Tuning a nanobody against a cyanobacterial polyketide cyclase family protein

The target is a polyketide cyclase / dehydrase and lipid transport protein from Cyanobacteriota, or possibly one domain of it: MRAWLSKFVHRKHRRFCVSLVRTYREISSASVDELWQKVVDLTDVSWHPLLKSTNVPYGLVPKPGLIYQAVTRFSPIPIRIFVERVNPREMLSIRVMAIPGVEERVTYQVESTVCGTCLSYSVTLRGWLSPLIWSFSRPYADRVARSLVEAVEKTALPAVSGQKKPLHGIGDW

The starting binder is a nanobody (VHH): QLQLVESGGGLVQAGGSMRLSCAASRNIENEALGWHRQAPGKQRELVAYISGRMASYADSVKGRFTISRDNTKNTVYLQMNSLKVEDTAVYYCAALDTDYIKNYWGQGTQVTVSS

The site on the target takes in strand residues R25, E26, I27, S28, E111 and C118, loop residues S29, T113, V114, C115 and G116, and R146 on a helix. Both chains are numbered sequentially, without an antibody numbering scheme. Every structure here is a computed model, and every outcome a prediction rather than a measurement. Each step mutates the incumbent, the best design so far, and is compared with it.

True or false: I101L, at a CDR3 isoleucine with no reliably modelled contacts, strengthens binding to the target? True, predicted binding improves, and this variant becomes the incumbent. Unlike the start, it settles into a definite pose, with L101 against target R25 and C118. Leucine branches farther from the backbone than isoleucine, which may fit better between the arginine's hydrocarbon stem and the cysteine.

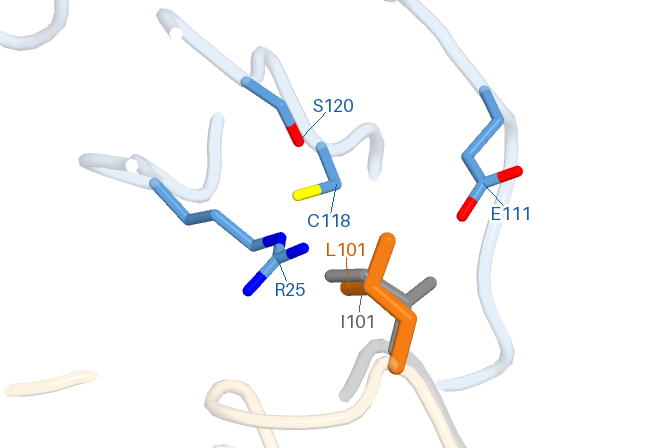
I101L near target R25, E111 and C118, with the old binder laid onto the new pose, the old side chain gray, the new one orange and target residues blue. Only one of the repeated predictions is pictured each time, with dashes for its possible hydrogen bonds; only those that persist from model to model count as bonds in the text.

True or false: L96I/L101I would boost affinity, given that CDR3's L96 rests on target I27 and T113, and L101 on R25 and C118? False; predicted affinity falls steeply, and the pose becomes uncertain. Undoing the previous gain probably contributes, so the effect of L96I itself is unknown.

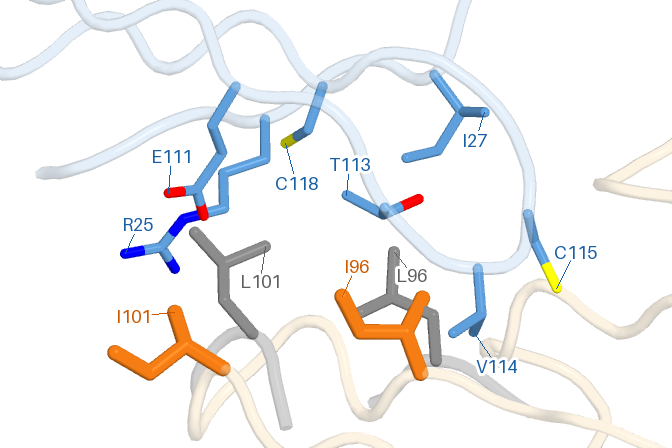
L96I/L101I laid onto the earlier pose, near target R25, I27, T113 and C118.

The binder's Y49, in CDR2, lies against target I27, S29, C115 and G116 and hydrogen-bonds to the backbone of S28 and S29. Y49M/L101Y, which also replaces the leucine on target R25 and C118, binds better than the incumbent: agree or disagree? Disagree; it is predicted to bind far worse, with no dependable placement. Lost hydrogen bonds or an oversized ring at 101 could be responsible, and this step alone cannot separate them.

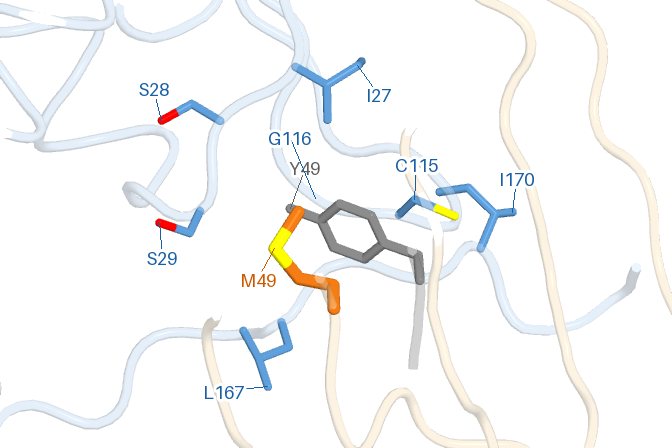
Y49M near target I27, S28, S29 and C115.

Would Y49K, replacing that same tyrosine with its packing and backbone hydrogen bonds, hurt how the binder sticks? Yes, it is predicted to hurt, and no clear pose emerges. Lysine probably pays a price for bringing a charge to the uncharged surface around target I27 and C115.

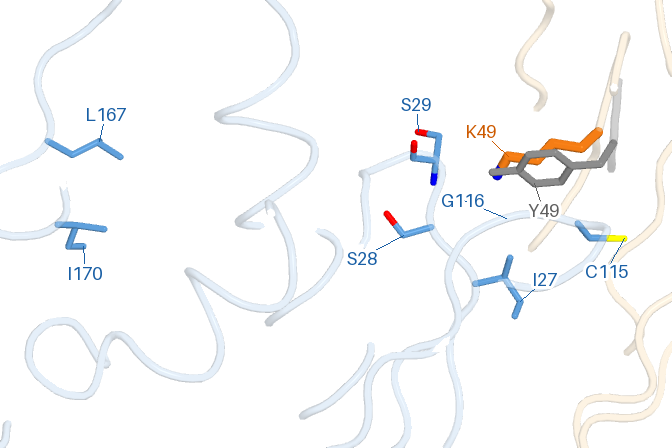
Y49K beside target I27, S29, C115 and G116.

True or false: Y49R/A94L, changing that tyrosine and a CDR3 alanine that sits against target V114, strengthens binding? False; computed binding gets much weaker, and the contacts cannot be trusted. Arginine may share lysine's charge problem, while leucine may be too large for the space beside V114.

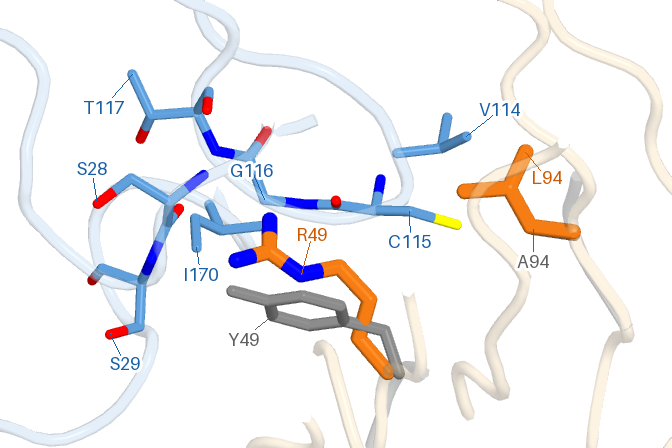
Y49R/A94L laid onto the earlier pose, near target S29, V114 and C115.

True or false: A94F/A95L would raise affinity, where the binder's A94 meets target V114 and its A95 only grazes V114 and C115? False; expected affinity drops sharply, leaving no settled pose. Both mutations add bulk at the base of CDR3, which could crowd out the target loop.

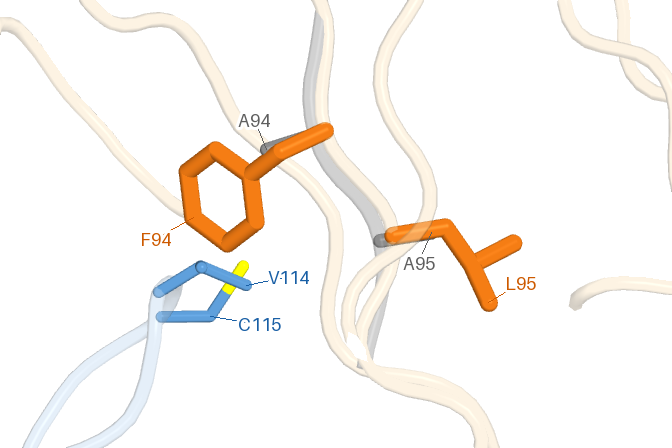
A94F/A95L laid onto the earlier pose, beside target V114 and C115.

Y49M alone, giving up the tyrosine that spans target I27 to S29, C115 and G116, makes a better binder: agree or disagree? Disagree; it is predicted to be about equal, and the incumbent keeps Y49. Methionine still touches I27 and C115 but makes neither hydrogen bond, suggesting that those bonds are dispensable when the packing is suitable. This also points to L101Y as the likelier culprit in Y49M/L101Y.

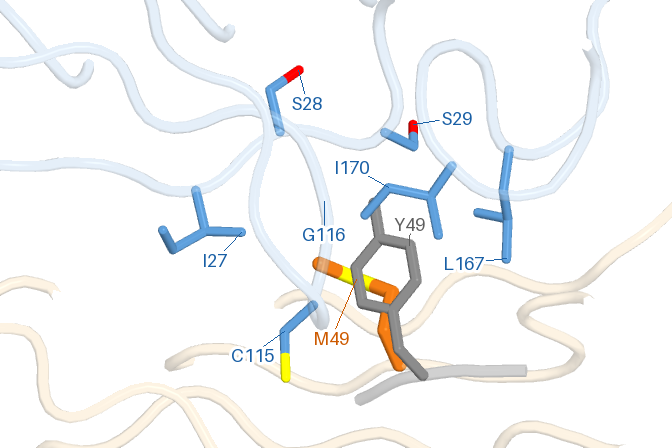
Y49M with target I27, S29, C115 and G116.

Would Y49K/N103D hurt, replacing both that tyrosine and a CDR3 asparagine that leans on target V114? Yes, modelled binding is weaker, with no reliable pose. Y49K is already unfavorable alone, so little can be concluded about aspartate at 103.

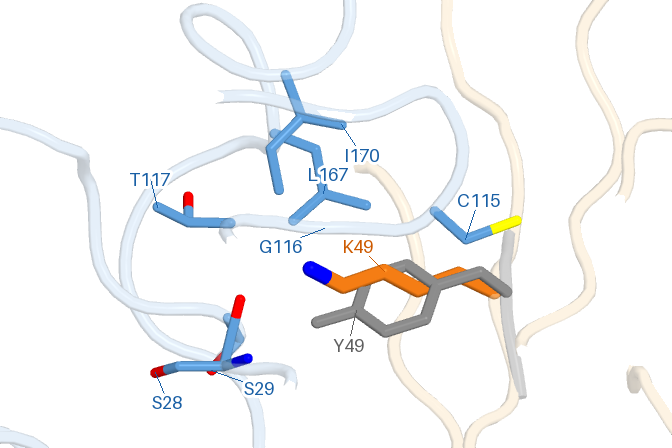
Y49K, with the variant laid onto the earlier pose, near target S28, S29 and C115.

True or false: S56T, at a CDR2 serine that just brushes target S29, strengthens binding? False; predicted binding gets far weaker, and the binder has no clear placement. So light a contact does not explain so large a loss from one added methyl group.

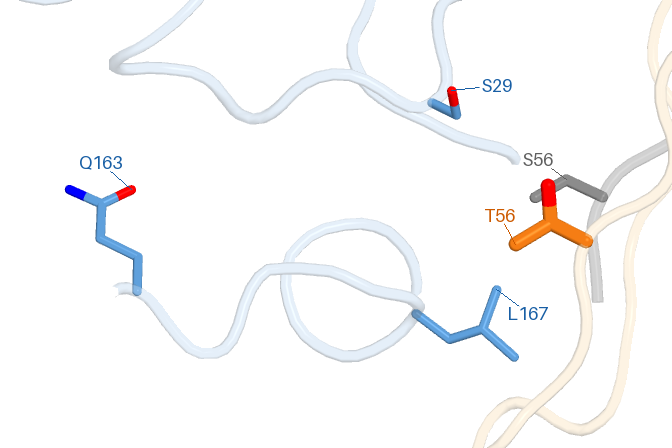
S56T near target S29, Q163 and L167.

True or false: A32W, at a CDR1 alanine nestled against target C115, would boost affinity? False; computed affinity goes far down, and the pose is unresolved. A spot that suits a methyl group probably has no room for tryptophan's double ring.

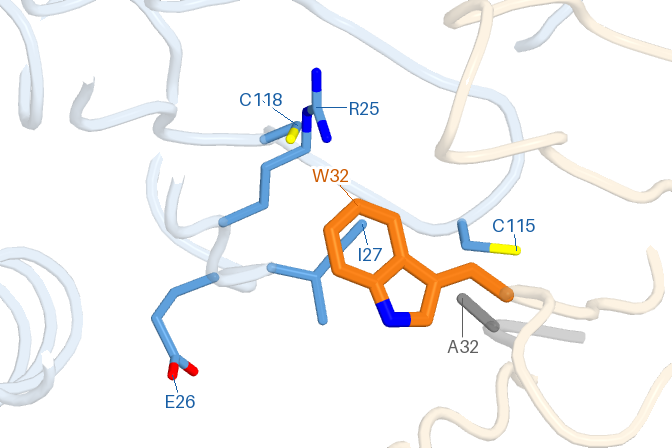
A32W near target R25, I27, C115 and C118.

A94E/L101W, changing the alanine on target V114 and the leucine on target R25 and C118, beats the incumbent: agree or disagree? Disagree; it is expected to bind much worse, and no convincing complex forms in the model. Glutamate would put a charge against a nonpolar valine, and tryptophan may overfill the leucine's place. Either could account for the loss.

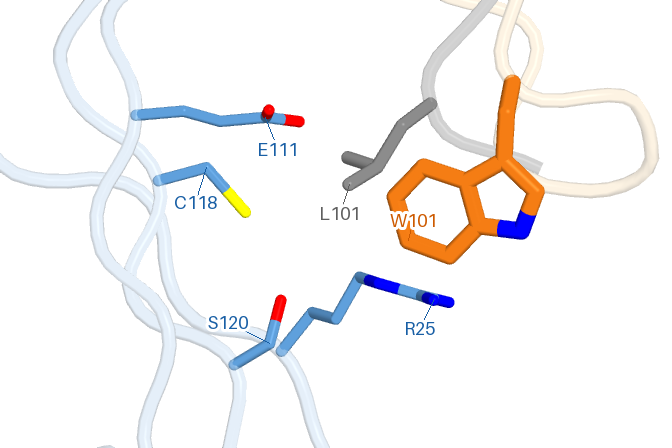
L101W, with the variant laid onto the earlier pose, near target R25, E111 and C118.

Would L101S, shrinking the side chain that lies on target R25 and C118, hurt binding? Yes, it is predicted to hurt badly, and the pose is no longer well defined. Small, polar serine presumably cannot supply the same nonpolar contact. Since isoleucine also trails leucine, shape seems to matter here as well as hydrophobicity.

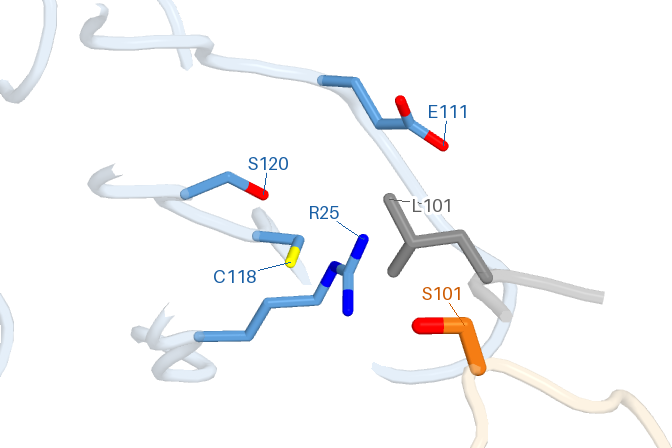
L101S beside target R25, E111, C118 and S120.

True or false: S51D/A55I in CDR2 strengthens binding, where S51 touches target I27 and A55 has no consistent partner? False; modelled binding is far weaker, without a trustworthy pose. A carboxylate against the nonpolar I27 is a plausible cause, though A55I might also disturb the binder's loop.

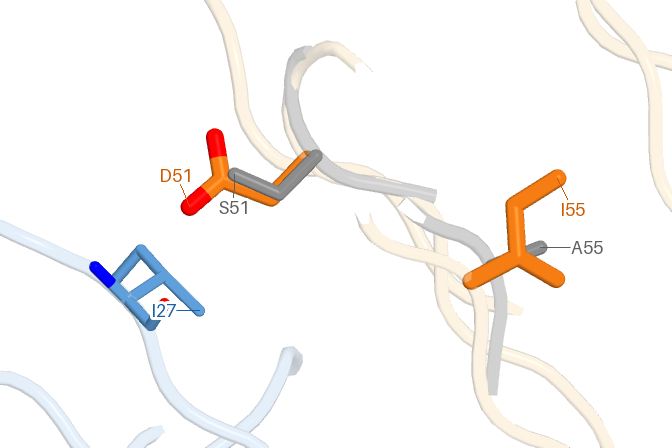
S51D/A55I laid onto the earlier pose, with target I27.

True or false: A32Y/N103Y would lift affinity, replacing the alanine on target C115 and the asparagine on target V114? False; predicted affinity falls a long way, and the new contacts are uncertain. The result fits the crowding suggested by A32W, but either tyrosine could be at fault.

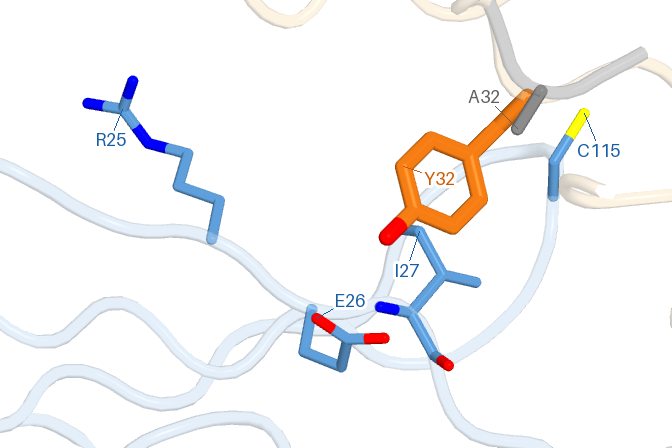
A32Y, with the variant laid onto the earlier pose, near target R25, I27 and C115.

Y49L, putting leucine where tyrosine covers target I27, S29, C115 and G116, improves on the incumbent: agree or disagree? Disagree; it is computed to bind worse and lacks a firm pose. Methionine is tolerated here, so being nonpolar is apparently not enough. The shorter, branched leucine may miss a surface that tyrosine and flexible methionine can both reach.

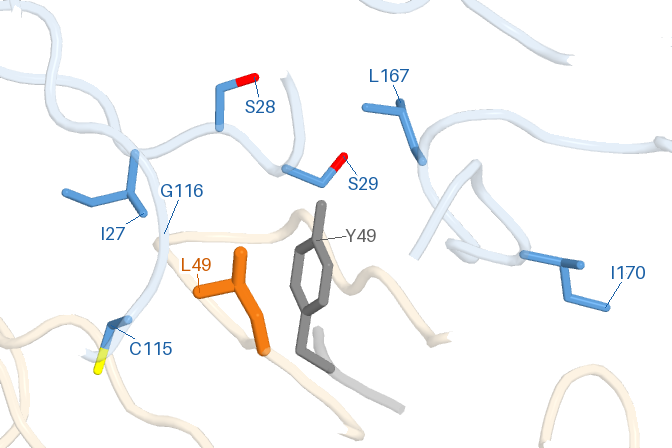
Y49L near target I27, S28, S29 and C115.

Would M54R hurt, at a CDR2 methionine that only skims target I27, S28, S29 and E153? No, it is actually predicted to help, and it joins L101 in the incumbent. R54 forms a salt bridge with target E153 and a hydrogen bond to the backbone of I27. The gain likely comes from exchanging glancing contacts for specific polar ones, with an acidic partner to balance the new charge.

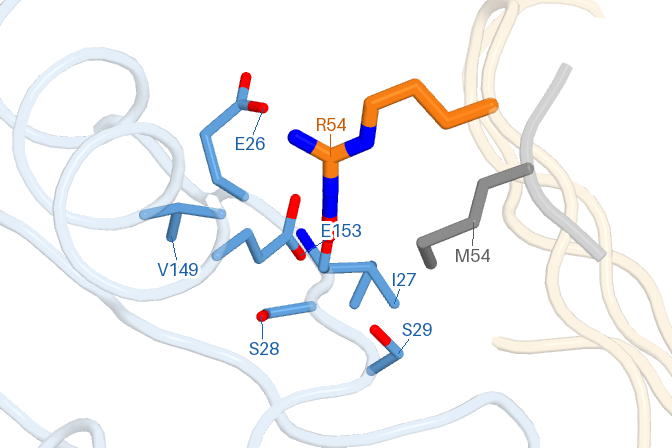
M54R near target E26, I27, S28 and E153.

True or false: S51V/T98L strengthens binding, where the binder's S51 rests on target I27 and its CDR3 residue T98 makes a backbone hydrogen bond to target R25? True, predicted binding improves, and both mutations are carried forward. The pose shifts, V51 stays against I27, and L98 keeps the backbone bond while adding its own contact with I27. Surrounding that isoleucine with nonpolar side chains probably helps, although neither mutation can be credited alone.

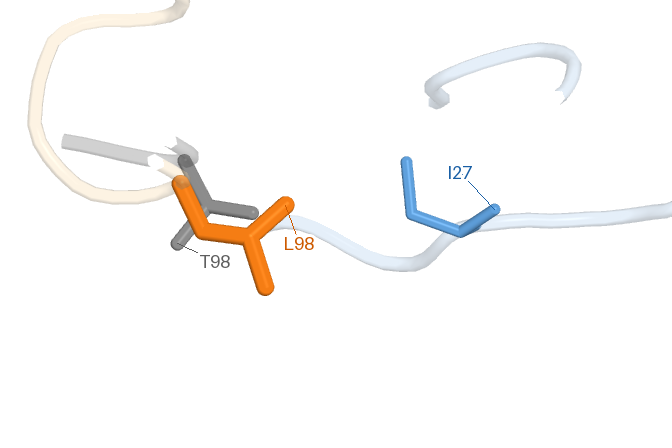
T98L beside target I27.

True or false: L33F/L96F would boost affinity, with CDR1's L33 only grazing target C115 and CDR3's L96 now lying on target T113 and C115? True, computed affinity goes up, and the pair enters the incumbent. F96 spreads across target I27, T113, C115 and C118, while F33 still hardly reaches C115. The broader ring contact at 96 is a plausible reason, but F33 could contribute from within the binder. The pose moves again: binder Y49 gains contact with target S29 and leaves G116, and R54 gains a salt bridge with target E26. Binder D99 loses its backbone hydrogen bond to target R25, and L101 parts from target C118.

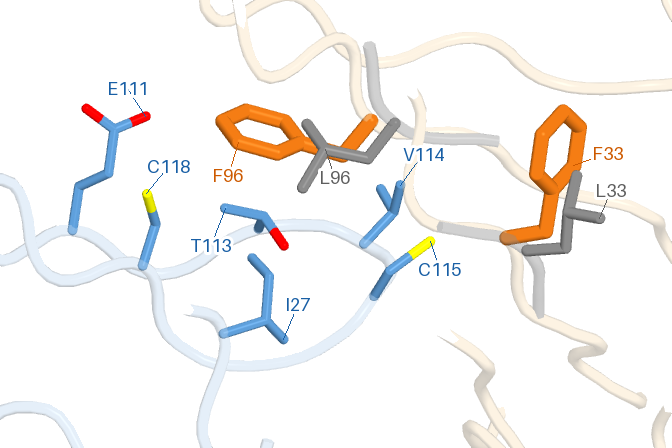
L33F/L96F near target I27, T113, C115 and C118.

The best design overall carries L33F/S51V/M54R/L96F/T98L/I101L. It is predicted to bind far better than the start, through a confidently modelled interface, and has this sequence: QLQLVESGGGLVQAGGSMRLSCAASRNIENEAFGWHRQAPGKQRELVAYIVGRRASYADSVKGRFTISRDNTKNTVYLQMNSLKVEDTAVYYCAAFDLDYLKNYWGQGTQVTVSS

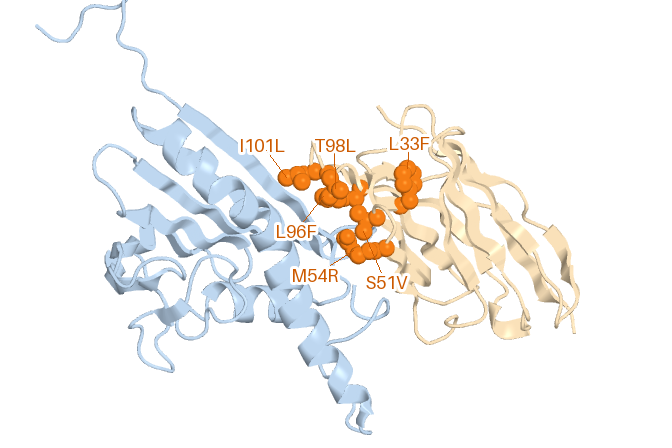
The whole final complex, with the target pale blue, the binder pale orange and side chains that differ from the start as orange spheres.

The predictions favor a binder that covers target I27 and the V114–C115 loop with closely fitting, mostly nonpolar side chains. The binder's Y49, V51, F96 and L98 gather around I27, while its A32, L46, Y49 and F96 meet C115. Target V114 is held by binder A94, N103 and W105, with H36 and N103 hydrogen-bonding to its backbone. Valine at 51 with leucine at 98, and phenylalanines at 33 and 96, are supported as pairs.

At binder position 101, against target R25, the models prefer leucine to isoleucine or serine, and probably to large rings. Position 49 does best with a long, uncharged side chain, tyrosine or methionine. Position 54 favors arginine, which finds an acidic partner, target E26 in the final pose, despite lying near the like charge of target R146.

The predictions argue against large rings at binder position 32, lysine or leucine at 49, and threonine at 56. Bulk or charge at 94 and aspartate at 51 also look unfavorable, though they appear only alongside other mutations. Overall, the models favor small residues where the target loop presses close, fuller nonpolar packing around I27, and charge where an opposite charge is within reach.